The surface this binder covers is mostly polar, with a small greasy strip in the middle. Acidic residues E24, E82, E116 and E152 are spread across it, R146 and K148 add positive charge, and L144 and V150 offer a hydrophobic patch beside T142. The target is a D15 domain-containing bacterial surface antigen from Chitinophagaceae, possibly one domain of a longer protein. The structures described here, and the verdicts on binding, all come from computer models; nothing was measured.

Target sequence: MMQPDGIAQSKTGIENYNMLSAGEAYVWMPVVHHKGRKGFYTEMRYNYEAAKTASVYAGKSFSRDAALSYDITPMAGLVLGEYTGGSAAVNMELEYKKVFFSSQTQYTLNKNDRAENFFFNWSELGYQPLKWFYAGASTQLTKLYRGKPVAEYGLMLGLVFSKITIPVYVFDPLGKNKNYIIGINAEW

The binder is a 64-residue minibinder built from three helices. Helix 1 brings arginines to the target's E82 and E116, the loop after it runs past G23 and E24, and helix 2 lies over the central strip and reaches A115 and R146.

Starting sequence of the binder: METFKERIERRYGNFPKITDTSLQLAINLSFNAAEVSDNPETKEEAEELLKELLKVYEEREKRR

Co-folded model of the target and the binder:
């Protein structure tokens, strides 16, 4: 008798991003997330939406492990701190063979001033030829209310050691004012 | 009480040295605040900051 696949496992992750650029203060941007066995998803962020600002999201993960694997998580959240308001967001992960696409998207409303409402997307497309290494391209796009979109384009790579990943990004690599992001991320 | 400029400096950094992306975002936010902010004092402060940021932007464009 075939048993169904084992009990779906909960997963917890910690992302620890460090943002470095000339002329700007260092930014530490931790992200903590948890996905329960039935796909209930929570995520907490600090310094993500704005400086000195925390955010908390809850939503539902919809995933499938097939030839094209996906994990799409719509969620809603509260943004608390220097920026105060609410947000609707979607996290997306796609994987086909050794190619993966990852995207984080939100539209965030400021409680106090609609001039600060914004759309943000951080996406990446990568190729992982080895279990310990991937490389690719990434983009970050911000559109403020009634503003033109502002996009950054970058290169990325990552080192993978069991449950730990060390991603490295360089945005505007050919420019004078490069922006670096270095992370130490774990999932278990 | 923190001014609009002080808040933007705290968010984006030292304007002569910030990245091009941060400069563009600061310009966009100042323009939006000048146009649609719900706080009249913020609108006035944003107009002043916008002039300063546009000078930084113009100086960078001359060097490109």
């Amino acid at each position: 008798m075939m048993q169904p696949d084992g009990i779906a496992q909960s997963k917890t992750g910690i992302e620890n991003y460090n943002m470095l650029s000339a002329g700007e203060a260092y930014v530490w941007m931790p992200v903590v997330h948890h996905k329960g066995r039935k796909g209930f998803y929570t995520e907490m962020r600090y310094n993500y939406e704005a400086a000195k600002t925390a955010s908390v999201y809850a939503g539902k993960s919809f995933s499938r492990d097939a030839a094209l694997s996906y994990d799409i998580t719509p969620m809603a959240g509260l943004v608390l701190g220097e920026y105060t308001g609410g947000s609707a967001a979607v996290n997306m992960e796609l994987e086909y063979k050794k190619v993966f696409f990852s995207s984080q998207t939100q539209y965030t409303l400021n409680k106090n001033d609609r001039a600060e409402n914004f759309f943000f997307n951080w996406s990446e497309l990568g190729y992982q030829p080895l279990k310990w290494f991937y490389a690719g391209a990434s983009t970050q796009l911000t559109k403020l209310y009634r503003g033109k979109p502002v996009a950054e384009y970058g290169l990325m790579l990552g080192l993978v050691f069991s449950k730990i990943t060390i991603p490295v990004y360089v945005f505007d690599p050919l420019g004078k004012n490069k922006n670096y992001i270095i992370g130490i991320n774990a999932e278990w | 009480m923190e001014t609009f400029k002080e808040r933007i400096e705290r968010r984006y950094g030292n304007f002569p040295k910030i990245t091009d992306t941060s400069l563009q975002l600061a310009i966009n936010l100042s323009f939006n605040a000048a146009e649609v902010s719900d706080n009249p004092e913020t609108k006035e402060e944003a107009e002043e900051l916008l002039k300063e940021l546009l000078k930084v932007y113009e100086e960078r464009e001359k060097r490109r």

In each trial, mutations are made to the working design, which is the best design so far. Try to guess each outcome before reading the result.

Trial 1: I18T. Binder residue I18 sits in the loop before helix 2, and its side chain lies against the target's E24. What happens when a greasy side chain becomes a smaller one with a hydroxyl?

Result: The modelled interface holds about level, so the working design stays as it is. T18 still lies against E24 and adds a side-chain hydrogen bond to it, while its backbone hydrogen-bonds to N177. K17 loses its contact with G23, and N32 its packing on R146. Probably the new polar contacts and the lost packing roughly cancel.

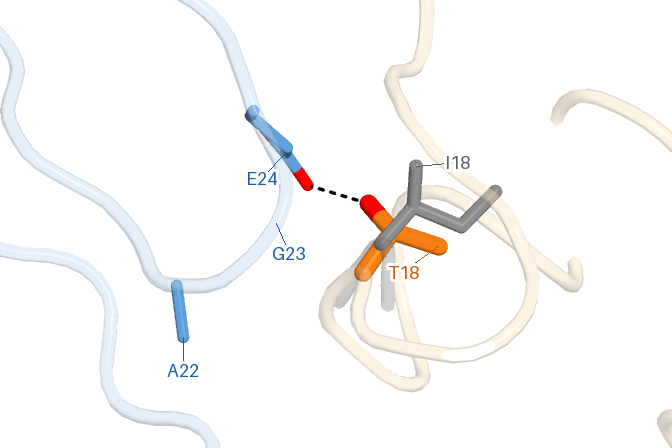
Close-up of I18T, with the old side chain in gray, the new one in orange and the target's A22, G23 and E24 in blue. In every panel, a dashed line is a polar contact in that particular model; the text goes by what most predictions agree on, which may be fewer bonds.

Trial 2: N32S. N32, on helix 2 of the binder, packs on the target's A115 and R146, and its side chain hydrogen-bonds to the backbone of Y145. Can a shorter polar side chain do this job?

Result: A large gain: the modelled interface improves strongly, and N32S joins the working design. The S32 side chain hydrogen-bonds to the backbone of A115 and R146 and still packs on both. Nearby, N28 now touches G147 and K148, and F31 touches R146. A likely reason is size, since serine is small enough to sit close while keeping a polar group.

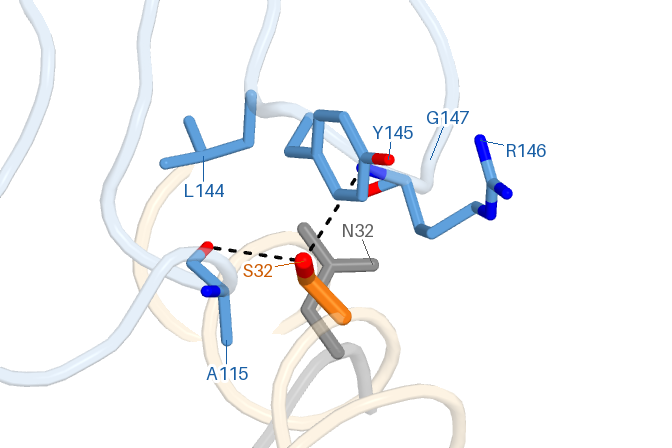
Close-up of N32S with the target's A115, L144, Y145, R146 and G147.

Trial 3: K17R + E35K. K17, in the binder's loop, rests on the target's G23. E35, on helix 2, forms a salt bridge with R146 and packs on it. One mutation keeps its charge and the other reverses it. What follows?

Result: The modelled interface deteriorates, and the working design is kept unchanged. R17 makes only slight contact with A22 and G23, K35 has no lasting contact with the target, and F31 loses its touch on G147. The charge reversal probably hurts, because lysine cannot form a salt bridge with an arginine, but the pair was tested together and the blame cannot be divided.

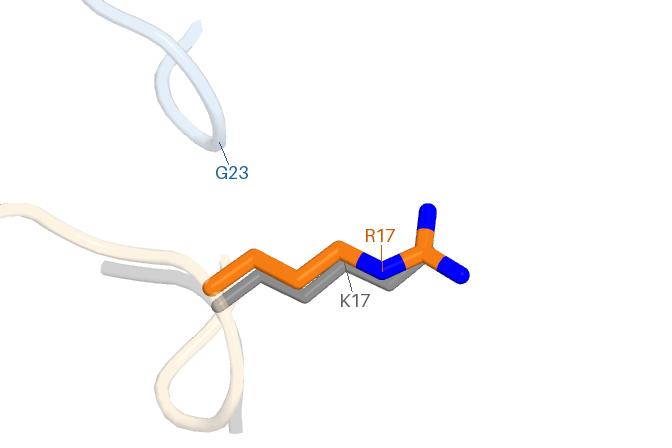
Close-up of K17R beside the target's G23.

Trial 4: R7Y + Q24E. R7, on helix 1, forms a salt bridge with the target's E116. Q24, on helix 2, packs on V150. Here a charge is exchanged for an aromatic ring, and a neutral side chain for an acidic one of similar size. Better or worse?

Result: The modelled interface improves, and both mutations are carried forward. Y7 hydrogen-bonds to E116 and packs on it, while E24 of the binder keeps the contact with V150. R10 no longer packs on E82, and N28 loses its contact with K148. Tyrosine's ring may make up for the missing charge by adding packing, though the trial does not show which mutation matters.

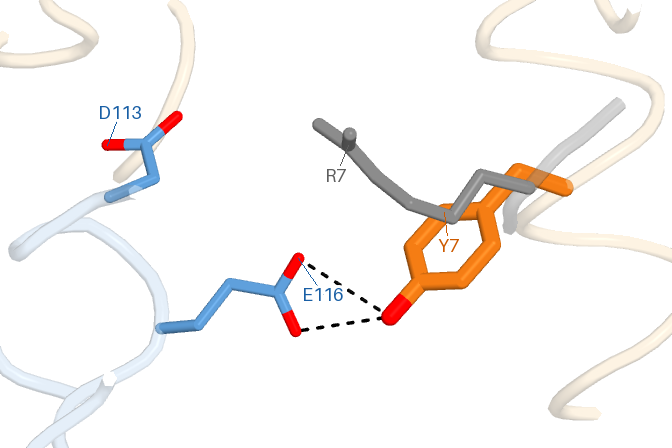
Close-up of R7Y with the target's D113 and E116.

Trial 5: I18G + T19E. Both residues are in the binder's loop. I18 packs on the target's E24; T19 hydrogen-bonds to E24 through both backbone and side chain, and packs on E24 and N177. What if the first loses its side chain and the second gains a negative charge?

Result: The modelled interface deteriorates sharply, and the working design stands. The model gives no trustworthy placement for this variant, so there are no new contacts to read. Bringing a negative charge towards the acidic E24 is a plausible problem, but the glycine may share the blame.

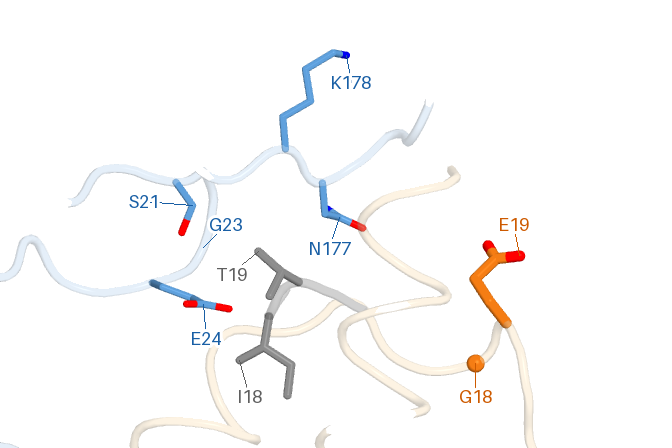
Close-up of T19E and I18G, with the variant laid onto the earlier design's pose, and the target's S21, G23, E24, N177 and K178.

Trial 6: T19E. The same loop threonine, with its hydrogen bonds to E24 and its packing on E24 and N177, is now changed alone. Is glutamate tolerated when I18 stays?

Result: It is not; the modelled interface again becomes far worse, and the mutation is dropped. E19 packs on E24 and finds N179, packing on it and hydrogen-bonding to it, but it also lies near E24, E152 and D172, all negatively charged. I18 loses its packing on E24. Repulsion between like charges is the likely reason.

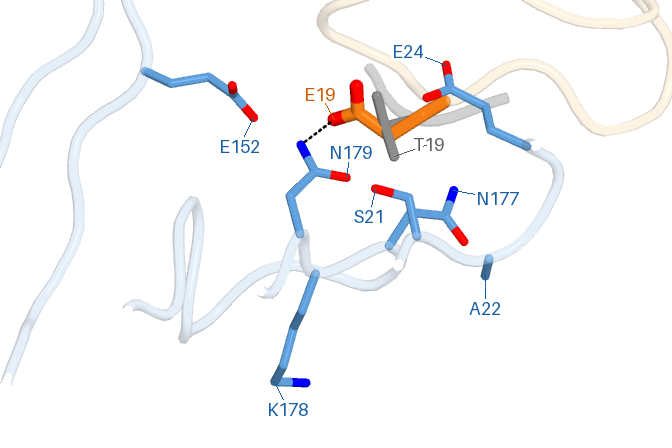
Close-up of T19E with the target's S21, A22, E24, E152, N177, K178 and N179.

Trial 7: T21R + S37F. T21, at the start of helix 2, hydrogen-bonds to the target's E152 and packs on it. S37, in the loop after that helix, hydrogen-bonds to D113. Would a long positive side chain and a large aromatic one serve better?

Result: The modelled interface suffers a large loss, and neither mutation is kept. No dependable pose emerges, so the fate of the contacts is unknown. Phenylalanine's side chain cannot replace serine's hydrogen bond, which may contribute, but the trial does not separate the two changes.

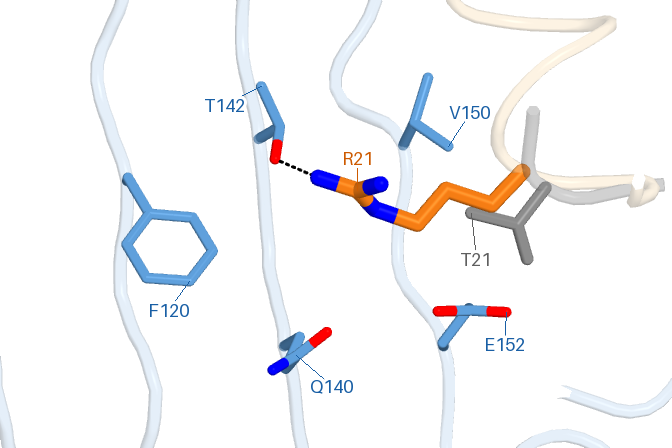
Close-up of T21R with the target's F120, Q140, T142, V150 and E152.

Trial 8: S32N + A33T. In the working design, S32 hydrogen-bonds through its side chain to the backbone of the target's A115 and R146, and packs on both. Its neighbour A33 only grazes A115. What does a larger side chain at each position do?

Result: The modelled interface deteriorates greatly, so S32 and A33 remain. N32 hydrogen-bonds to the backbone of A115 and Y145 but packs only on A115, and T33 touches A115 no more than alanine did. Y7 loses its packing on E116 and F31 its contact with R146; L29 shifts from L144 to A115, and T21 gains V150. Extra bulk may be disturbing the close fit, though the share of each mutation is unknown.

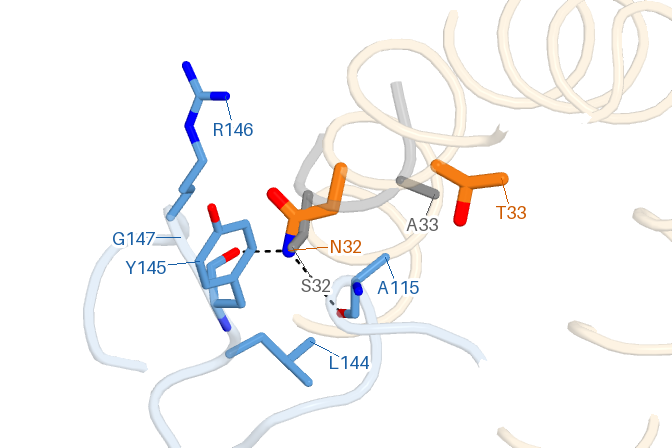
Close-up of S32N and A33T with the target's A115, L144, Y145, R146 and G147.

Trial 9: S32A. S32 has the same contacts as before: hydrogen bonds to the backbone of A115 and R146, and packing on both. Alanine is about as small but has no hydroxyl. Is small size enough?

Result: Apparently not, for the modelled interface deteriorates by a wide margin and serine stays. The model cannot settle on a pose, so no contacts can be compared. Since alanine is similar in size, the loss of serine's hydrogen-bonding group is the probable cause.

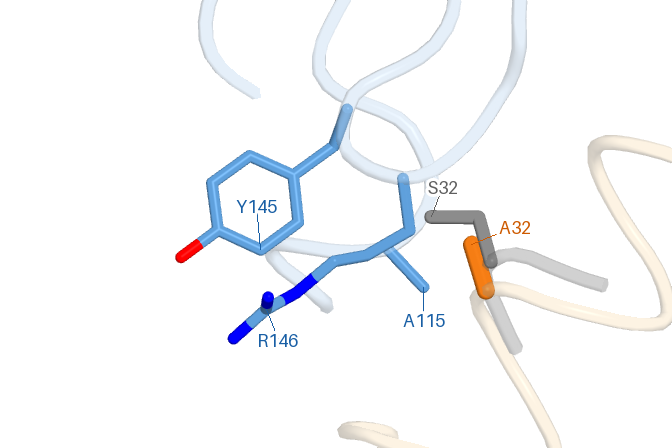
Close-up of S32A with the target's A115, Y145 and R146.

Trial 10: S22R. S22, near the start of helix 2, hydrogen-bonds to the target's E24. Arginine could meet that acid with a full positive charge. Does it help?

Result: The modelled interface deteriorates, and S22 is retained. R22 does form the salt bridge with E24 and packs on it as well. The contacts therefore do not explain the loss; a favorable charge pair is no guarantee of a better prediction.

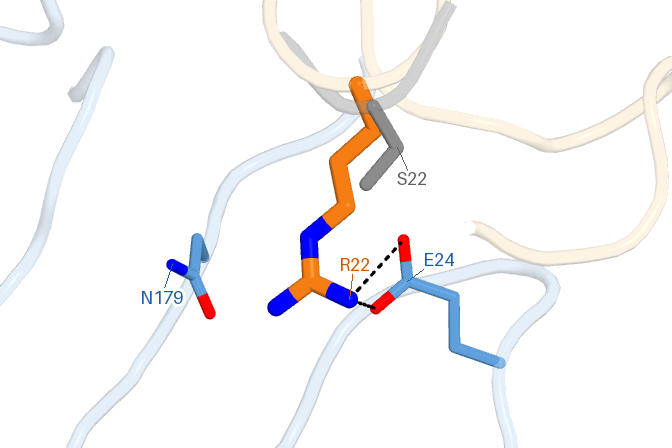
Close-up of S22R with the target's E24 and N179.

Trial 11: P16G + K17L. Both residues lie in the binder's loop. P16 has no lasting contact with the target, while K17 packs on G23. What comes of a more flexible residue followed by a greasy one?

Result: The modelled interface improves, and the pair enters the working design. L17 packs on G23 as lysine did, and G16 still touches nothing. T21 gains a hydrogen bond to D172, and D20 no longer sits near that like-charged residue. Leucine may suit the spot because it packs without carrying a charge, but the glycine could matter too.

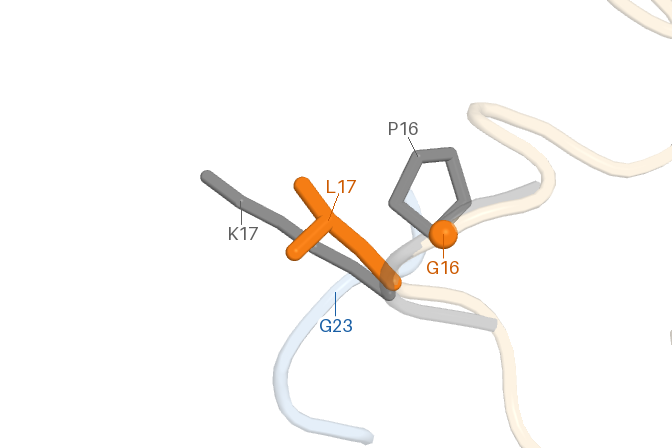
Close-up of K17L and P16G with the target's G23.

Trial 12: T19E + A33S. T19 still hydrogen-bonds to E24 through backbone and side chain, and packs on E24 and N177. A33 just grazes A115. Does glutamate fare differently in the updated working design, with a small polar neighbour on helix 2?

Result: The modelled interface deteriorates, and the working design does not change. E19 keeps the backbone hydrogen bond to E24 and packs on N179, but its side chain lies near E24 and E152. S33 makes the same faint contact as alanine. Like-charge repulsion at position 19 is again the likely reason, though two mutations were made.

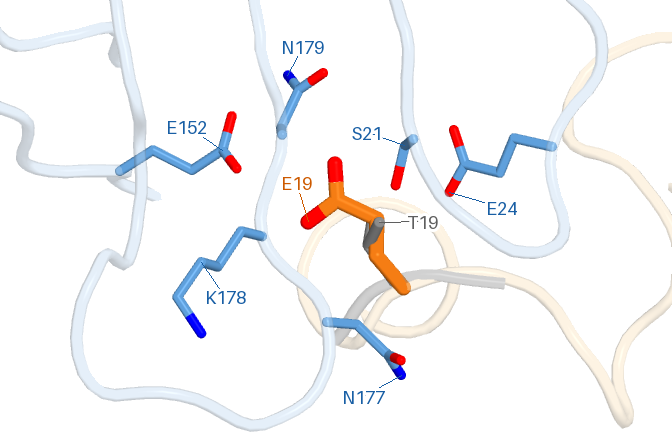
Close-up of T19E with the target's S21, E24, E152, N177, K178 and N179.

Trial 13: I18G + A33S. I18 packs on the target's E24, and A33 grazes A115. One mutation removes a side chain, and the other adds a hydroxyl. What is the effect?

Result: A setback: the modelled interface deteriorates, and both mutations are left out. G18 hydrogen-bonds to N177 through its backbone, but the packing on E24 is gone. S33 adds nothing visible, E35 gains packing on R146, and T21 loses its hydrogen bond to D172. The missing side chain at 18 is a reasonable suspect, not yet isolated.

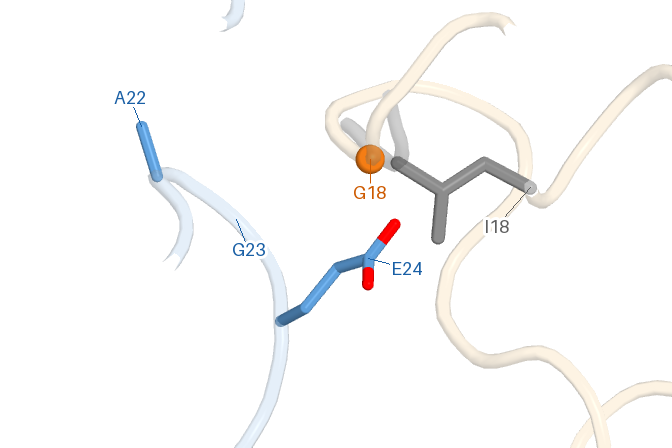
Close-up of I18G with the target's A22, G23 and E24.

Trial 14: I18G. The same isoleucine, packed on E24, is replaced while A33 stays. Does glycine alone give the same answer?

Result: It does: the modelled interface deteriorates, and I18 is kept. The contact changes match those of the previous trial, including the backbone hydrogen bond to N177 and the loss between T21 and D172. Glycine alone is thus enough to do harm, probably because it has no side chain to pack on E24.

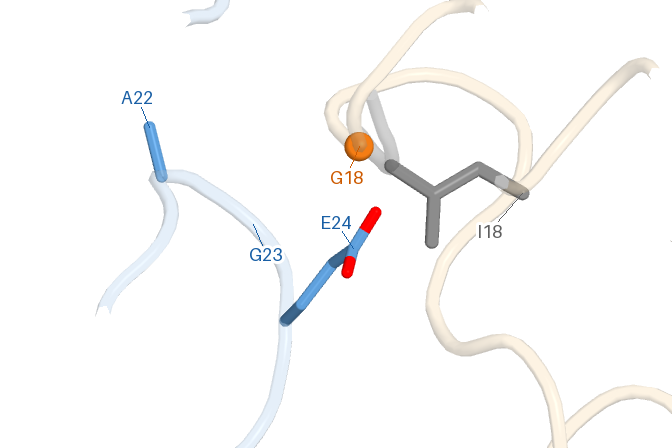
Close-up of I18G, as a single mutation, with the target's A22, G23 and E24.

Trial 15: T19E + R60I. T19 has its usual hydrogen bonds to E24 and packing on E24 and N177. R60, on helix 3, has no lasting contact with the target. What does this pair do?

Result: The modelled interface deteriorates severely, and the working design is unchanged. With no reliable pose, the new contacts cannot be described. The negative charge at 19 is the likelier cause, given its acidic surroundings, but the effect of R60I is not known.

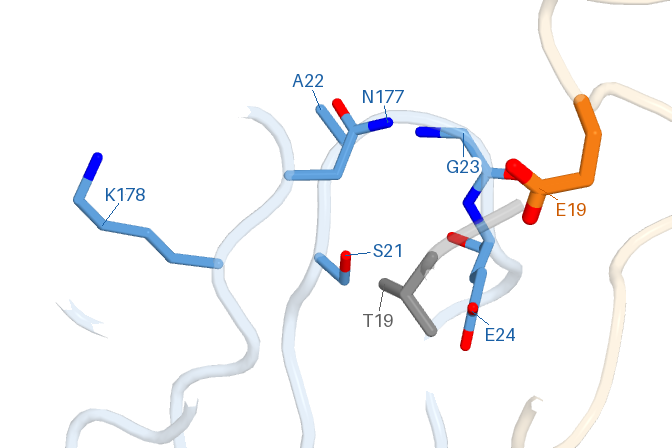
Close-up of T19E, with the variant laid onto the earlier design's pose, and the target's S21, A22, G23, E24, N177 and K178.

The overall best is the design from trial 11, which carries N32S, R7Y, Q24E, P16G and K17L. Its predicted interface is far better than that of the starting design.

Final sequence of the binder: METFKEYIERRYGNFGLITDTSLELAINLSFSAAEVSDNPETKEEAEELLKELLKVYEEREKRR

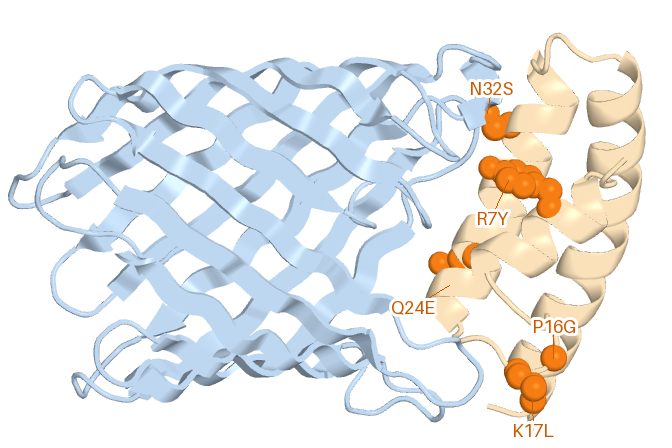
The whole final complex, with the target in pale blue, the binder in pale orange, and the side chains that differ from the start as orange spheres.

What does this target want from a binder? The predictions favor a small side chain with a hydroxyl at position 32, facing the backbone of A115 and R146: serine does far better than alanine, and also better than asparagine. At 19, they favor threonine, which hydrogen-bonds to E24; glutamate loses every time, alone or in company. Position 18 needs a side chain that reaches E24. Isoleucine and threonine come out about equal, while glycine is worse.

At 22, small serine is preferred to arginine, despite the salt bridge arginine makes. Tyrosine at 7 and leucine at 17 belong to improved designs, but each arrived with a partner, so their own value is unproven. The same doubt covers the losses with T21R, S37F and E35K. Keeping T21 and S37 as hydrogen-bonding residues, and E35 as a partner for R146, is the cautious choice.

L25 and L29 were never varied; they cover the greasy strip of T142, V150 and L144, and R10 and R11 pair with E82 and E116. Above all, avoid placing negative charge near E24 and E152, and do not assume that one more salt bridge will improve the prediction.